Scientist: Which surface of the target does this binder cover?

Colleague: It lies across a largely hydrophobic patch of strands and loops, bordered by helices and several arginines. The target is the hexapeptide repeat of succinyl-transferase from Pseudomonadota, possibly one domain of a larger protein.

Scientist: Here is the target sequence: MVSLESHALERAPAARRNGVPPSPLKRLALALRRAVIAARLGLLRRAGMDIGRDCLISLRAQLDHTNPRGVHIGEGTLIAFDAVVFSHDLSRHFHADTYIGRHCFIGARAIVMAGVRIGDGCVVGAGAVVTKDVPAGCIVAGNPAQILRSGVVTRKWGILADAYATALARERQPDADARP

And here is the starting minibinder, 74 residues long: PTFEEVLHDNFGLGPEEEEAKQLVAVFNRNIKGRELSEVFSIMVLKAEELFGELSDNEFQDLLEFLADAWAEAH

Folding the sequences together gives this model.
């Protein structure tokens, strides 16, 4: 007998794994989306951008094509929609190398200014404007971005390892204002 | 699209299924007052608990929905 509950006590994954196949329309949509994303990544790299393996870069993200060789994005980093990564400084009239580390999350509509170095395992909040270097393992937000937490651990695509535990802790507090 | 539509399209879940109800409840509790990355991480971890490893496209679809919902909530 295979114990269906053997992993439930440690990681609590259901013994059932996506037993219902996606609809034919969803399968087509998934295939097309993956192909477009892969093709775009190929084009960005061909333009000279230094983009690591396993990155998820939104089709709506705006990476700096004026100086593509100055764009450096580490393996397994996610760049959300409408985020902007600069590698040239128009007001100072020169190019700079901008670095985003491995396993980072660059939030929607965030701006990473030219010449900034973001360390590995960082999370940039949505709409943040990163004007200064960010040490590894930090969550930053705001304009200009400020460090909200340090010492965080992320997985691929900036997934915060403690996020679910934090959410459970919040559920113990009254949440009367959480209405749409 | 609604979260229920995303769940149906990505996981084949109807709104009455227990897994869908759990994901919707977690989404509703956490969509406000958190950074997008935290919402994304919470939802991914909960989805993995319920369904096991997600495909890259399931991650992308979930992220796009959550980002839009987050933007409307803030």
């Amino acid at each position: 007998m295979v114990s269906l509950e053997s992993h439930a006590l440690e990681r609590a994954p259901a013994a059932r794994r996506n037993g219902v196949p996606p609809s034919p329309l969803k399968r087509l949509a998934l295939a097309l989306r993956r192909a477009v994303i892969a093709a775009r990544l190929g084009l960005l790299r061909r333009a000279g951008m230094d983009i690591g393996r396993d990155c998820l870069i939104s089709l709506r993200a705006q990476l700096d094509h004026t100086n593509p060789r100055g764009v450096h994005i580490g393996e397994g980093t996610l760049i959300a929609f409408d985020a902007v990564v600069f590698s040239h400084d128009l007001s100072r009239h020169f190019h700079a190398d901008t670095y985003i580390g491995r396993h980072c999350f660059i939030g929607a509509r965030a701006i990473v200014m030219a010449g900034v170095r973001i360390g590995d395992g960082c999370v940039v909040g949505a709409g943040a404007v990163v004007t200064k270097d960010v040490p590894a393992g930090c969550i930053v937000a705001g304009n200009p971005a400020q460090i909200l937490r340090s010492g965080v651990v992320t997985r691929k695509w900036g997934i915060l390892a403690d996020a679910y535990a934090t959410a459970l802790a919040r559920e113990r507090q009254p949440d009367a204002d959480a209405r749409p | 699209p609604t979260f229920e539509e995303v769940l149906h399209d990505n996981f084949g879940l109807g709104p009455e299924e227990e897994e869908a109800k759990q994901l919707v409840a977690v989404f509703n509790r956490n969509i406000k007052g958190r950074e997008l990355s935290e919402v994304f991480s919470i939802m991914v971890l909960k989805a993995e608990e319920l369904f096991g490893e997600l495909s890259d496209n399931e991650f992308q679809d979930l992220l796009e929905f959550l980002a839009d919902a987050w933007a409307e909530a803030h």

What kind of evidence do we have?

Colleague: Every structure and outcome is a computed prediction, and none has been checked by experiment. Each round mutates the incumbent, the best binder so far, and is compared with it.

Scientist: The first round makes N28L and R34L. Binder N28 has no stable contact, while its loop residue R34 rests against target R170. What happens?

Colleague: Predicted affinity is about unchanged, so the start remains the incumbent. L28 finds no partner, and L34 still touches R170. Removing the neighboring positive charge seems to offer little.

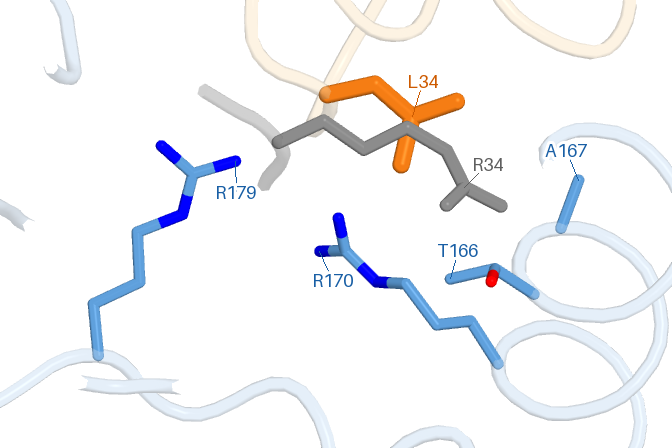
R34L near target R170, with the old side chain gray, the new one orange and target residues blue. These views use one predicted model apiece and draw its polar contacts as dashes; the discussion ignores those that don't recur across predictions.

Scientist: What about D56Y and A67E in helix 4? D56 touches target W157, and A67 touches target F81.

Colleague: Predicted affinity increases greatly, making this the incumbent. Y56 keeps W157, adds target D54 and L56, and hydrogen-bonds to the backbone of target C55. E67 hydrogen-bonds to the F81 backbone. The pose shifts, and binder D68 gains a salt bridge with target R60. Fuller packing and backbone bonds probably help, though neither mutation can be credited alone.

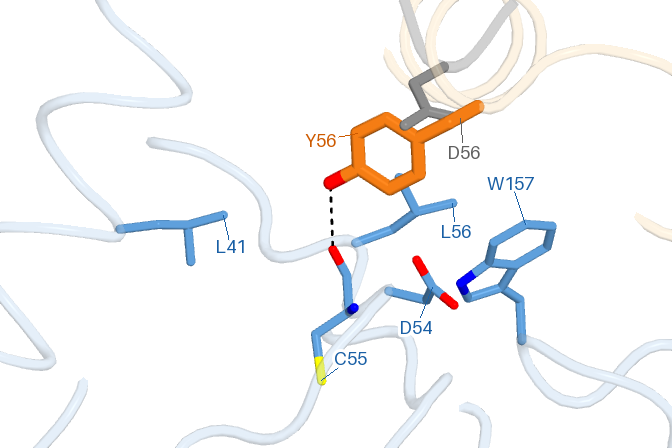
D56Y with target D54, C55, L56 and W157.

Scientist: Next come R34F and S41H. Binder R34 is near target R170, and S41, in helix 3, touches target I159 and bonds to the backbone of target L160.

Colleague: The predicted effect is negative. F34 rests on R170, while H41 bonds to the backbone of target G158 instead and touches target I159 and A163. A small hydroxyl may suit this site better than a ring.

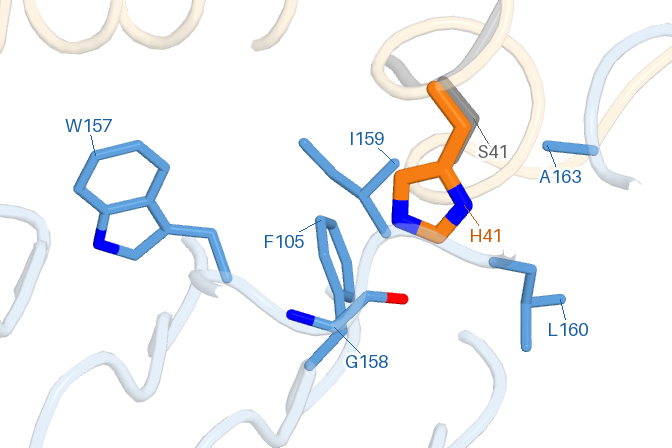
S41H with target G158, I159, L160 and A163.

Scientist: And E35N with E67F? Loop residue E35 touches target G125 and bonds to the target backbone at A126, as E67 does at F81.

Colleague: That variant is far inferior by the score. N35 has no lasting contact. F67 spreads over target S58, L78, A80 and F81, but its backbone bond is gone, as is the bridge to target R60. Added hydrophobic contact apparently cannot replace these polar interactions.

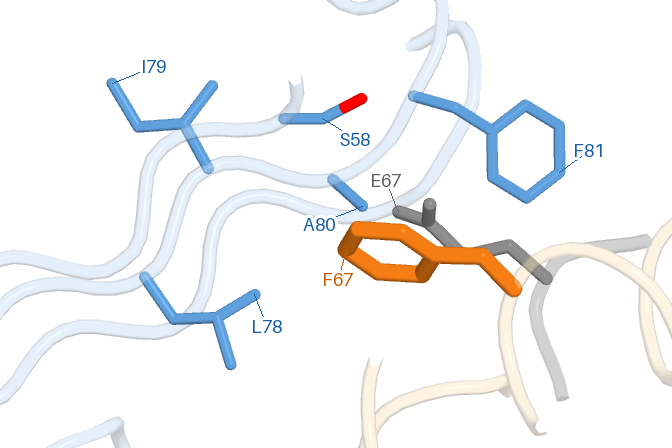
E67F with target S58, L78, A80 and F81.

Scientist: How do L45I and Y56M fare? L45, in helix 3, lies against target A161 and Y164, and Y56 against the target loop around C55.

Colleague: They tie with the incumbent, which stays. Both keep their packing partners, although M56 lacks the backbone bond. This suggests that filling the space at 56 matters more than that bond.

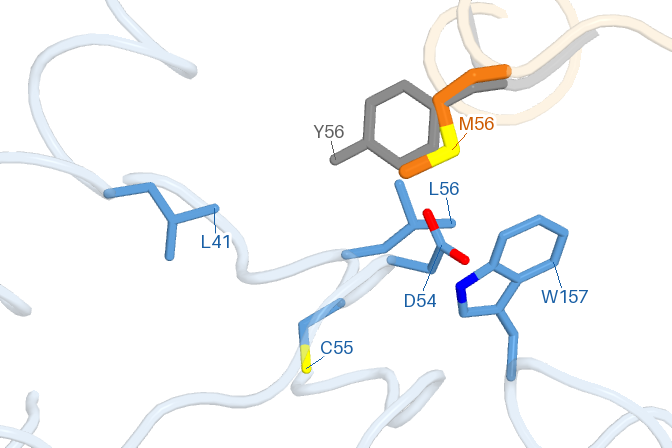
Y56M with target D54, C55, L56 and W157.

Scientist: Then E17D and D68E. Binder loop residue E17 grazes target R17, and D68 pairs with target R60.

Colleague: The predicted effect is neutral, and neither is kept. D17 remains marginal, and E68 loses the salt bridge, which therefore looks dispensable.

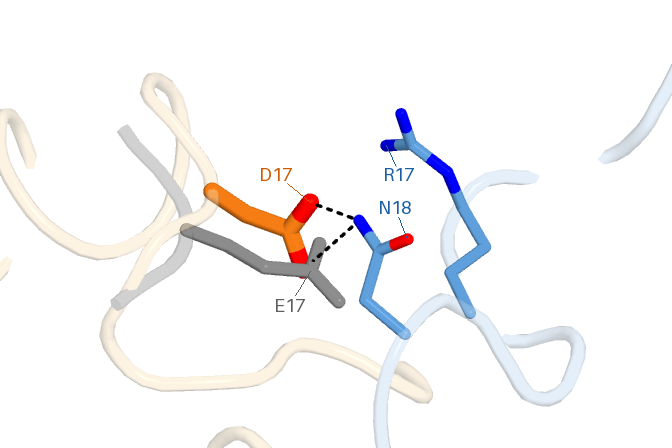
E17D with target R17 and N18.

Scientist: What do E49L and E64D do? E49, in helix 3, only brushes target Y164, while E64, in helix 4, forms a salt bridge with target R33.

Colleague: Predicted affinity increases, and both join the incumbent. L49 settles against target L9 and Y164, and D64 retains the bridge. Binder D9 and N10 also gain contacts with target P22 and L30. Leucine plausibly suits its hydrophobic neighbors better than glutamate, but its effect is not isolated.

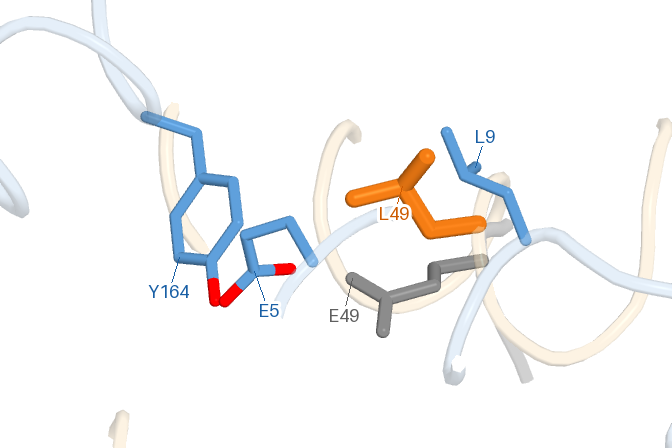
E49L with target E5, L9 and Y164.

Scientist: Suppose E35D and E67D shorten the side chains that bond to the target backbone at A126 and F81?

Colleague: The score hardly moves, so the glutamates stay. D35 preserves its bond, while D67 touches F81 without one. An acidic side chain at 67 may matter more than that particular bond.

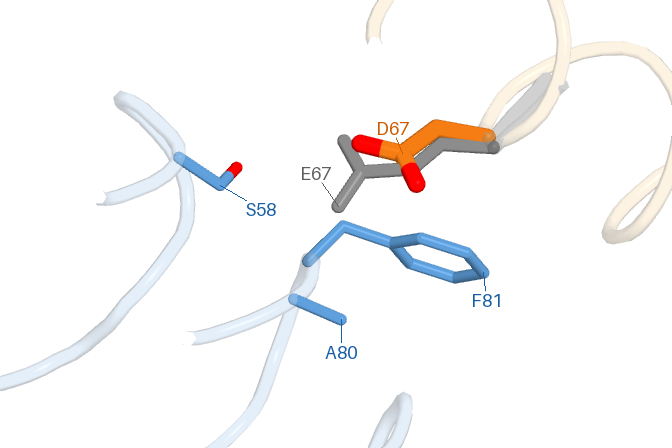
E67D with target S58, A80 and F81.

Scientist: Now I42L and L49M, both in helix 3. I42 contacts target A163, Y164 and A167, and L49 contacts target L9 and Y164.

Colleague: Predicted affinity decreases. L42 keeps its partners and adds a bond from its backbone to Y164, but M49 trades both of its partners for target E10. Losing that hydrophobic contact may be the cost, although helix 1 also loses contacts.

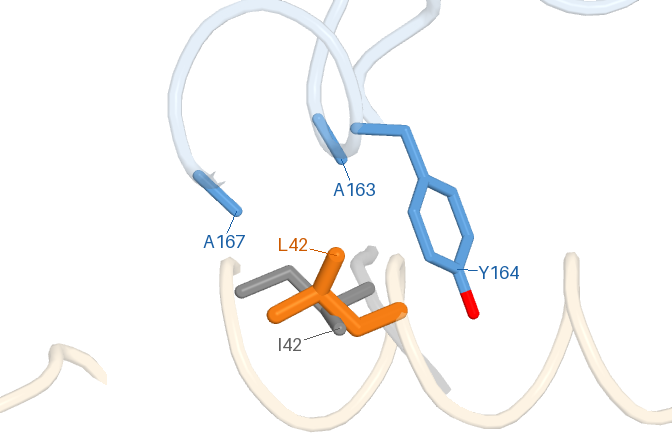
I42L with target A163, Y164 and A167.

Scientist: What about L49E with N57D? L49 again starts on target L9 and Y164, and N57, in helix 4, touches the target's R34.

Colleague: This pair is inferior by the score. D57 forms salt bridges with target R33 and R34, but E49 scarcely reaches Y164. The added charge pairs seem not to repay the packing lost here and in helix 1.

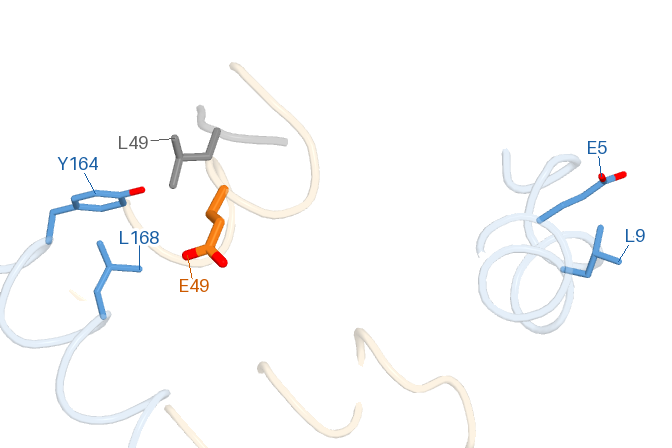
L49E with target L9, Y164 and L168.

Scientist: And E17P with S37E? E17 now touches target N18, and S37, in helix 3, touches target F105.

Colleague: Here the predicted effect is negative. P17 loses contact, while E37 reaches target F105, V123 and L160. A charge among those hydrophobic groups could be costly, or proline could strain the binder's loop.

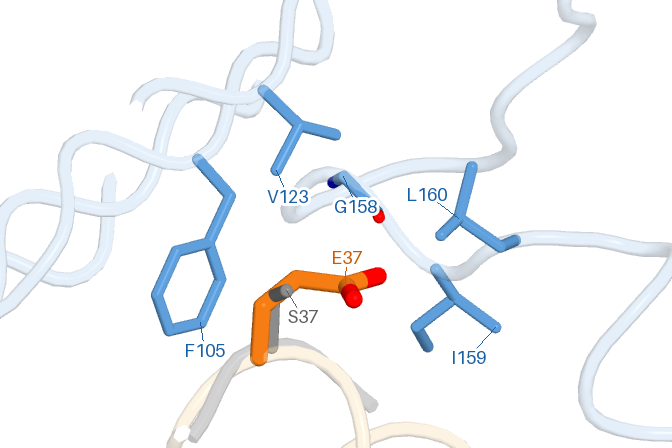
S37E with target F105, V123 and L160.

Scientist: The next round has E67L and A71E. Both old residues touch target F81 from helix 4, and E67 also bonds to its backbone.

Colleague: Predicted affinity decreases sharply. L67 keeps only the packing, while E71 stays on F81 and adds a salt bridge with target R109. Alongside the phenylalanine variant, this suggests that 67 prefers an acid to a hydrophobic group, though each had a companion mutation.

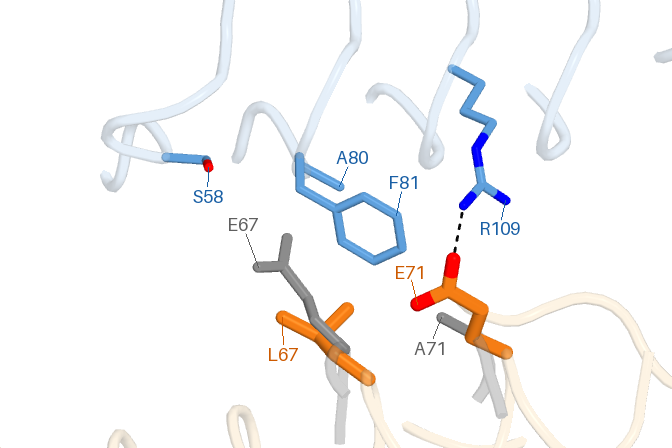
E67L and A71E with target S58, A80, F81 and R109.

Scientist: How about F11H and V26A? F11, in helix 1, skims target R17, and V26, in helix 2, leans on target Y164.

Colleague: By the score, the result is inferior. Neither new residue holds a contact, and the pose shifts. The larger hydrophobic residues may help support the binder's own fold.

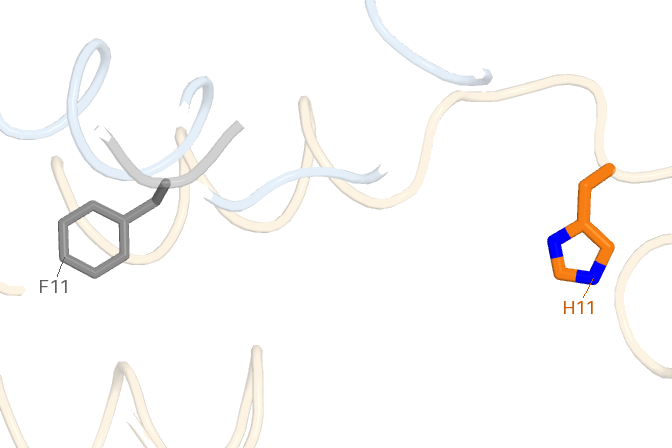
F11H, with the old binder laid onto the new pose and no target residue close enough to draw.

Scientist: What if L49E accompanies Y56E? L49 sits on target L9 and Y164, and Y56 on target D54, L56 and W157.

Colleague: The predicted effect is strongly negative. E49 merely brushes Y164. E56 keeps W157 but loses the other packing and the backbone bond, and brings its charge near D54. Repulsion probably compounds the lost contacts.

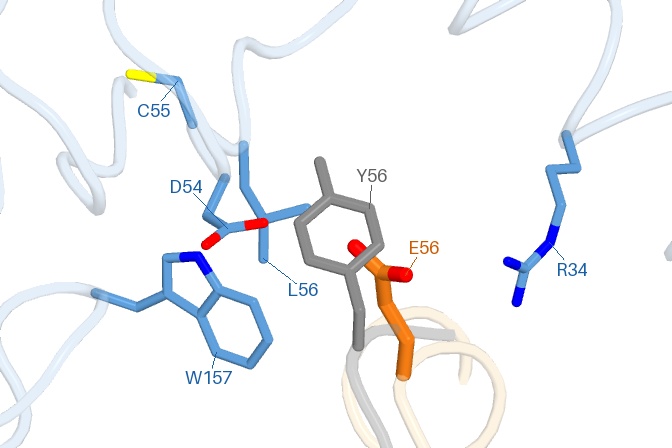
Y56E with target D54, C55, L56 and W157.

Scientist: Then R34F with F51L? Binder R34 neighbors target R170, and F51, in helix 3, touches target A14.

Colleague: Predicted affinity stays about level, and the incumbent stands. F34 lies against R170, and L51 only grazes target P13, A15 and R16. Neither position appears very demanding.

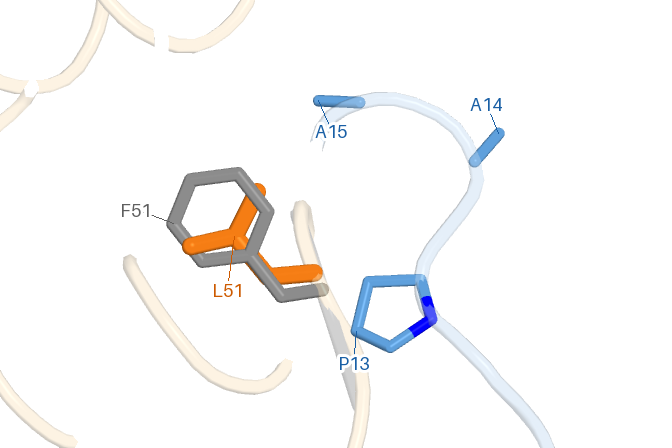
F51L with target P13, A14 and A15.

Scientist: What comes of E17W and R29K? E17 touches target N18, and R29, in helix 2, forms a salt bridge with target E171.

Colleague: There is no clear change in the score, so neither is carried forward. W17 still touches N18, and K29 keeps the bridge, for which either positive side chain seems adequate.

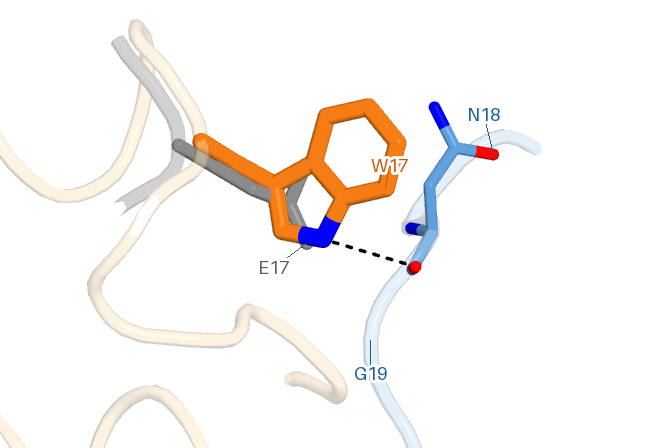
E17W with target N18 and G19.

Scientist: And F11W with E17S, where F11 just reaches target R17 and E17 rests on target N18?

Colleague: Predicted affinity decreases. W11 makes only glancing contact with R17 and N18, and S17 has no stable partner. These sparse contacts do not explain the result well.

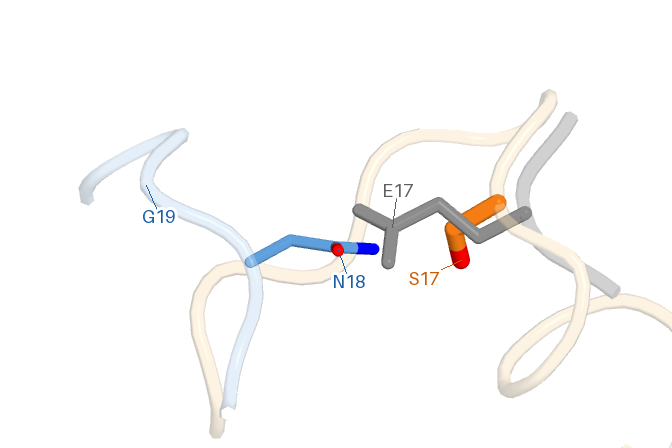
E17S with target N18 and G19.

Scientist: What about F51L with F59A? F51 touches target A14, and F59, in helix 4, touches target W157.

Colleague: This variant is superior by the score and becomes the incumbent. L51 brushes target R17, and A59 still touches W157. Binder F40 now reaches W157 too, while Y56 leaves it and packs against target C55. Since F51L was part of a neutral pair earlier, the alanine may be what helps, by giving its neighbors room to repack.

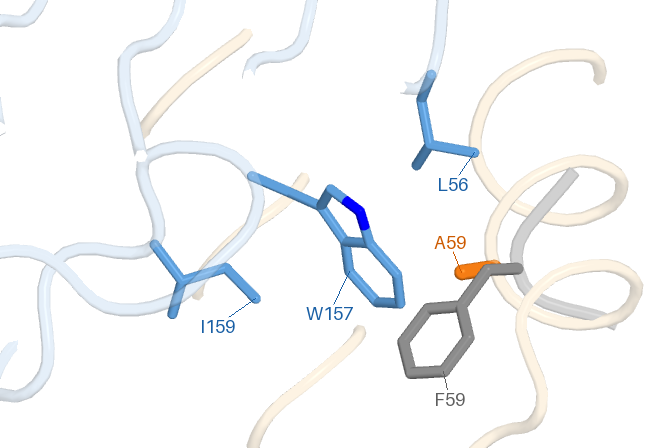
F59A with target L56, W157 and I159.

Scientist: Which design is best overall?

Colleague: That one, carrying E49L, F51L, D56Y, F59A, E64D and A67E. Its predicted affinity is far above the start's, and its interface is modelled with confidence. Its sequence is: PTFEEVLHDNFGLGPEEEEAKQLVAVFNRNIKGRELSEVFSIMVLKAELLLGELSYNEAQDLLDFLEDAWAEAH

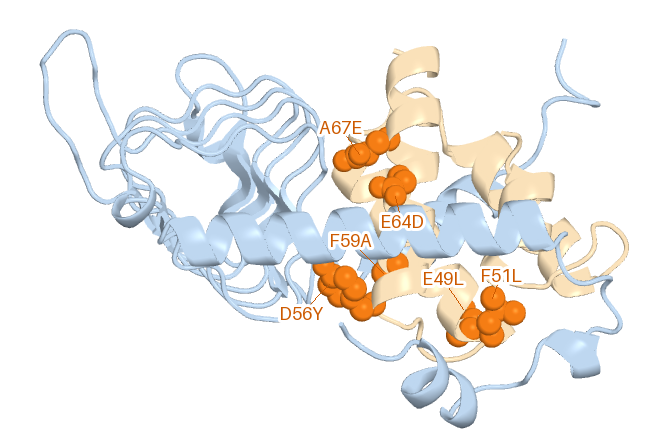
The final complex, with the target pale blue, the binder pale orange and side chains that differ from the start as orange spheres.

Scientist: So what does this target want from a binder?

Colleague: The predictions favor a hydrophobic center built mainly on helix 3. Binder L36, F40, I42, V44 and L45 together cover target L78, F81, F105, W157, I159 and Y164, though only 42 and 45 were varied. The preferred designs add leucine at 49 against Y164, a large uncharged residue at 56 beside target D54 and L56, and a small one at 59.

Around that center, they favor acids at binder 35 and 67 near the target backbone, serines at 37 and 41, and keeping F11 and V26. The salt bridges at 29 and 64 tolerate swaps that preserve charge, and 34 is permissive. Because the mutations came in pairs, individual causes remain inferences, but the predictions argue against acids at 37, 49 or 56, bulky hydrophobic groups at 67, and giving up packing for extra salt bridges.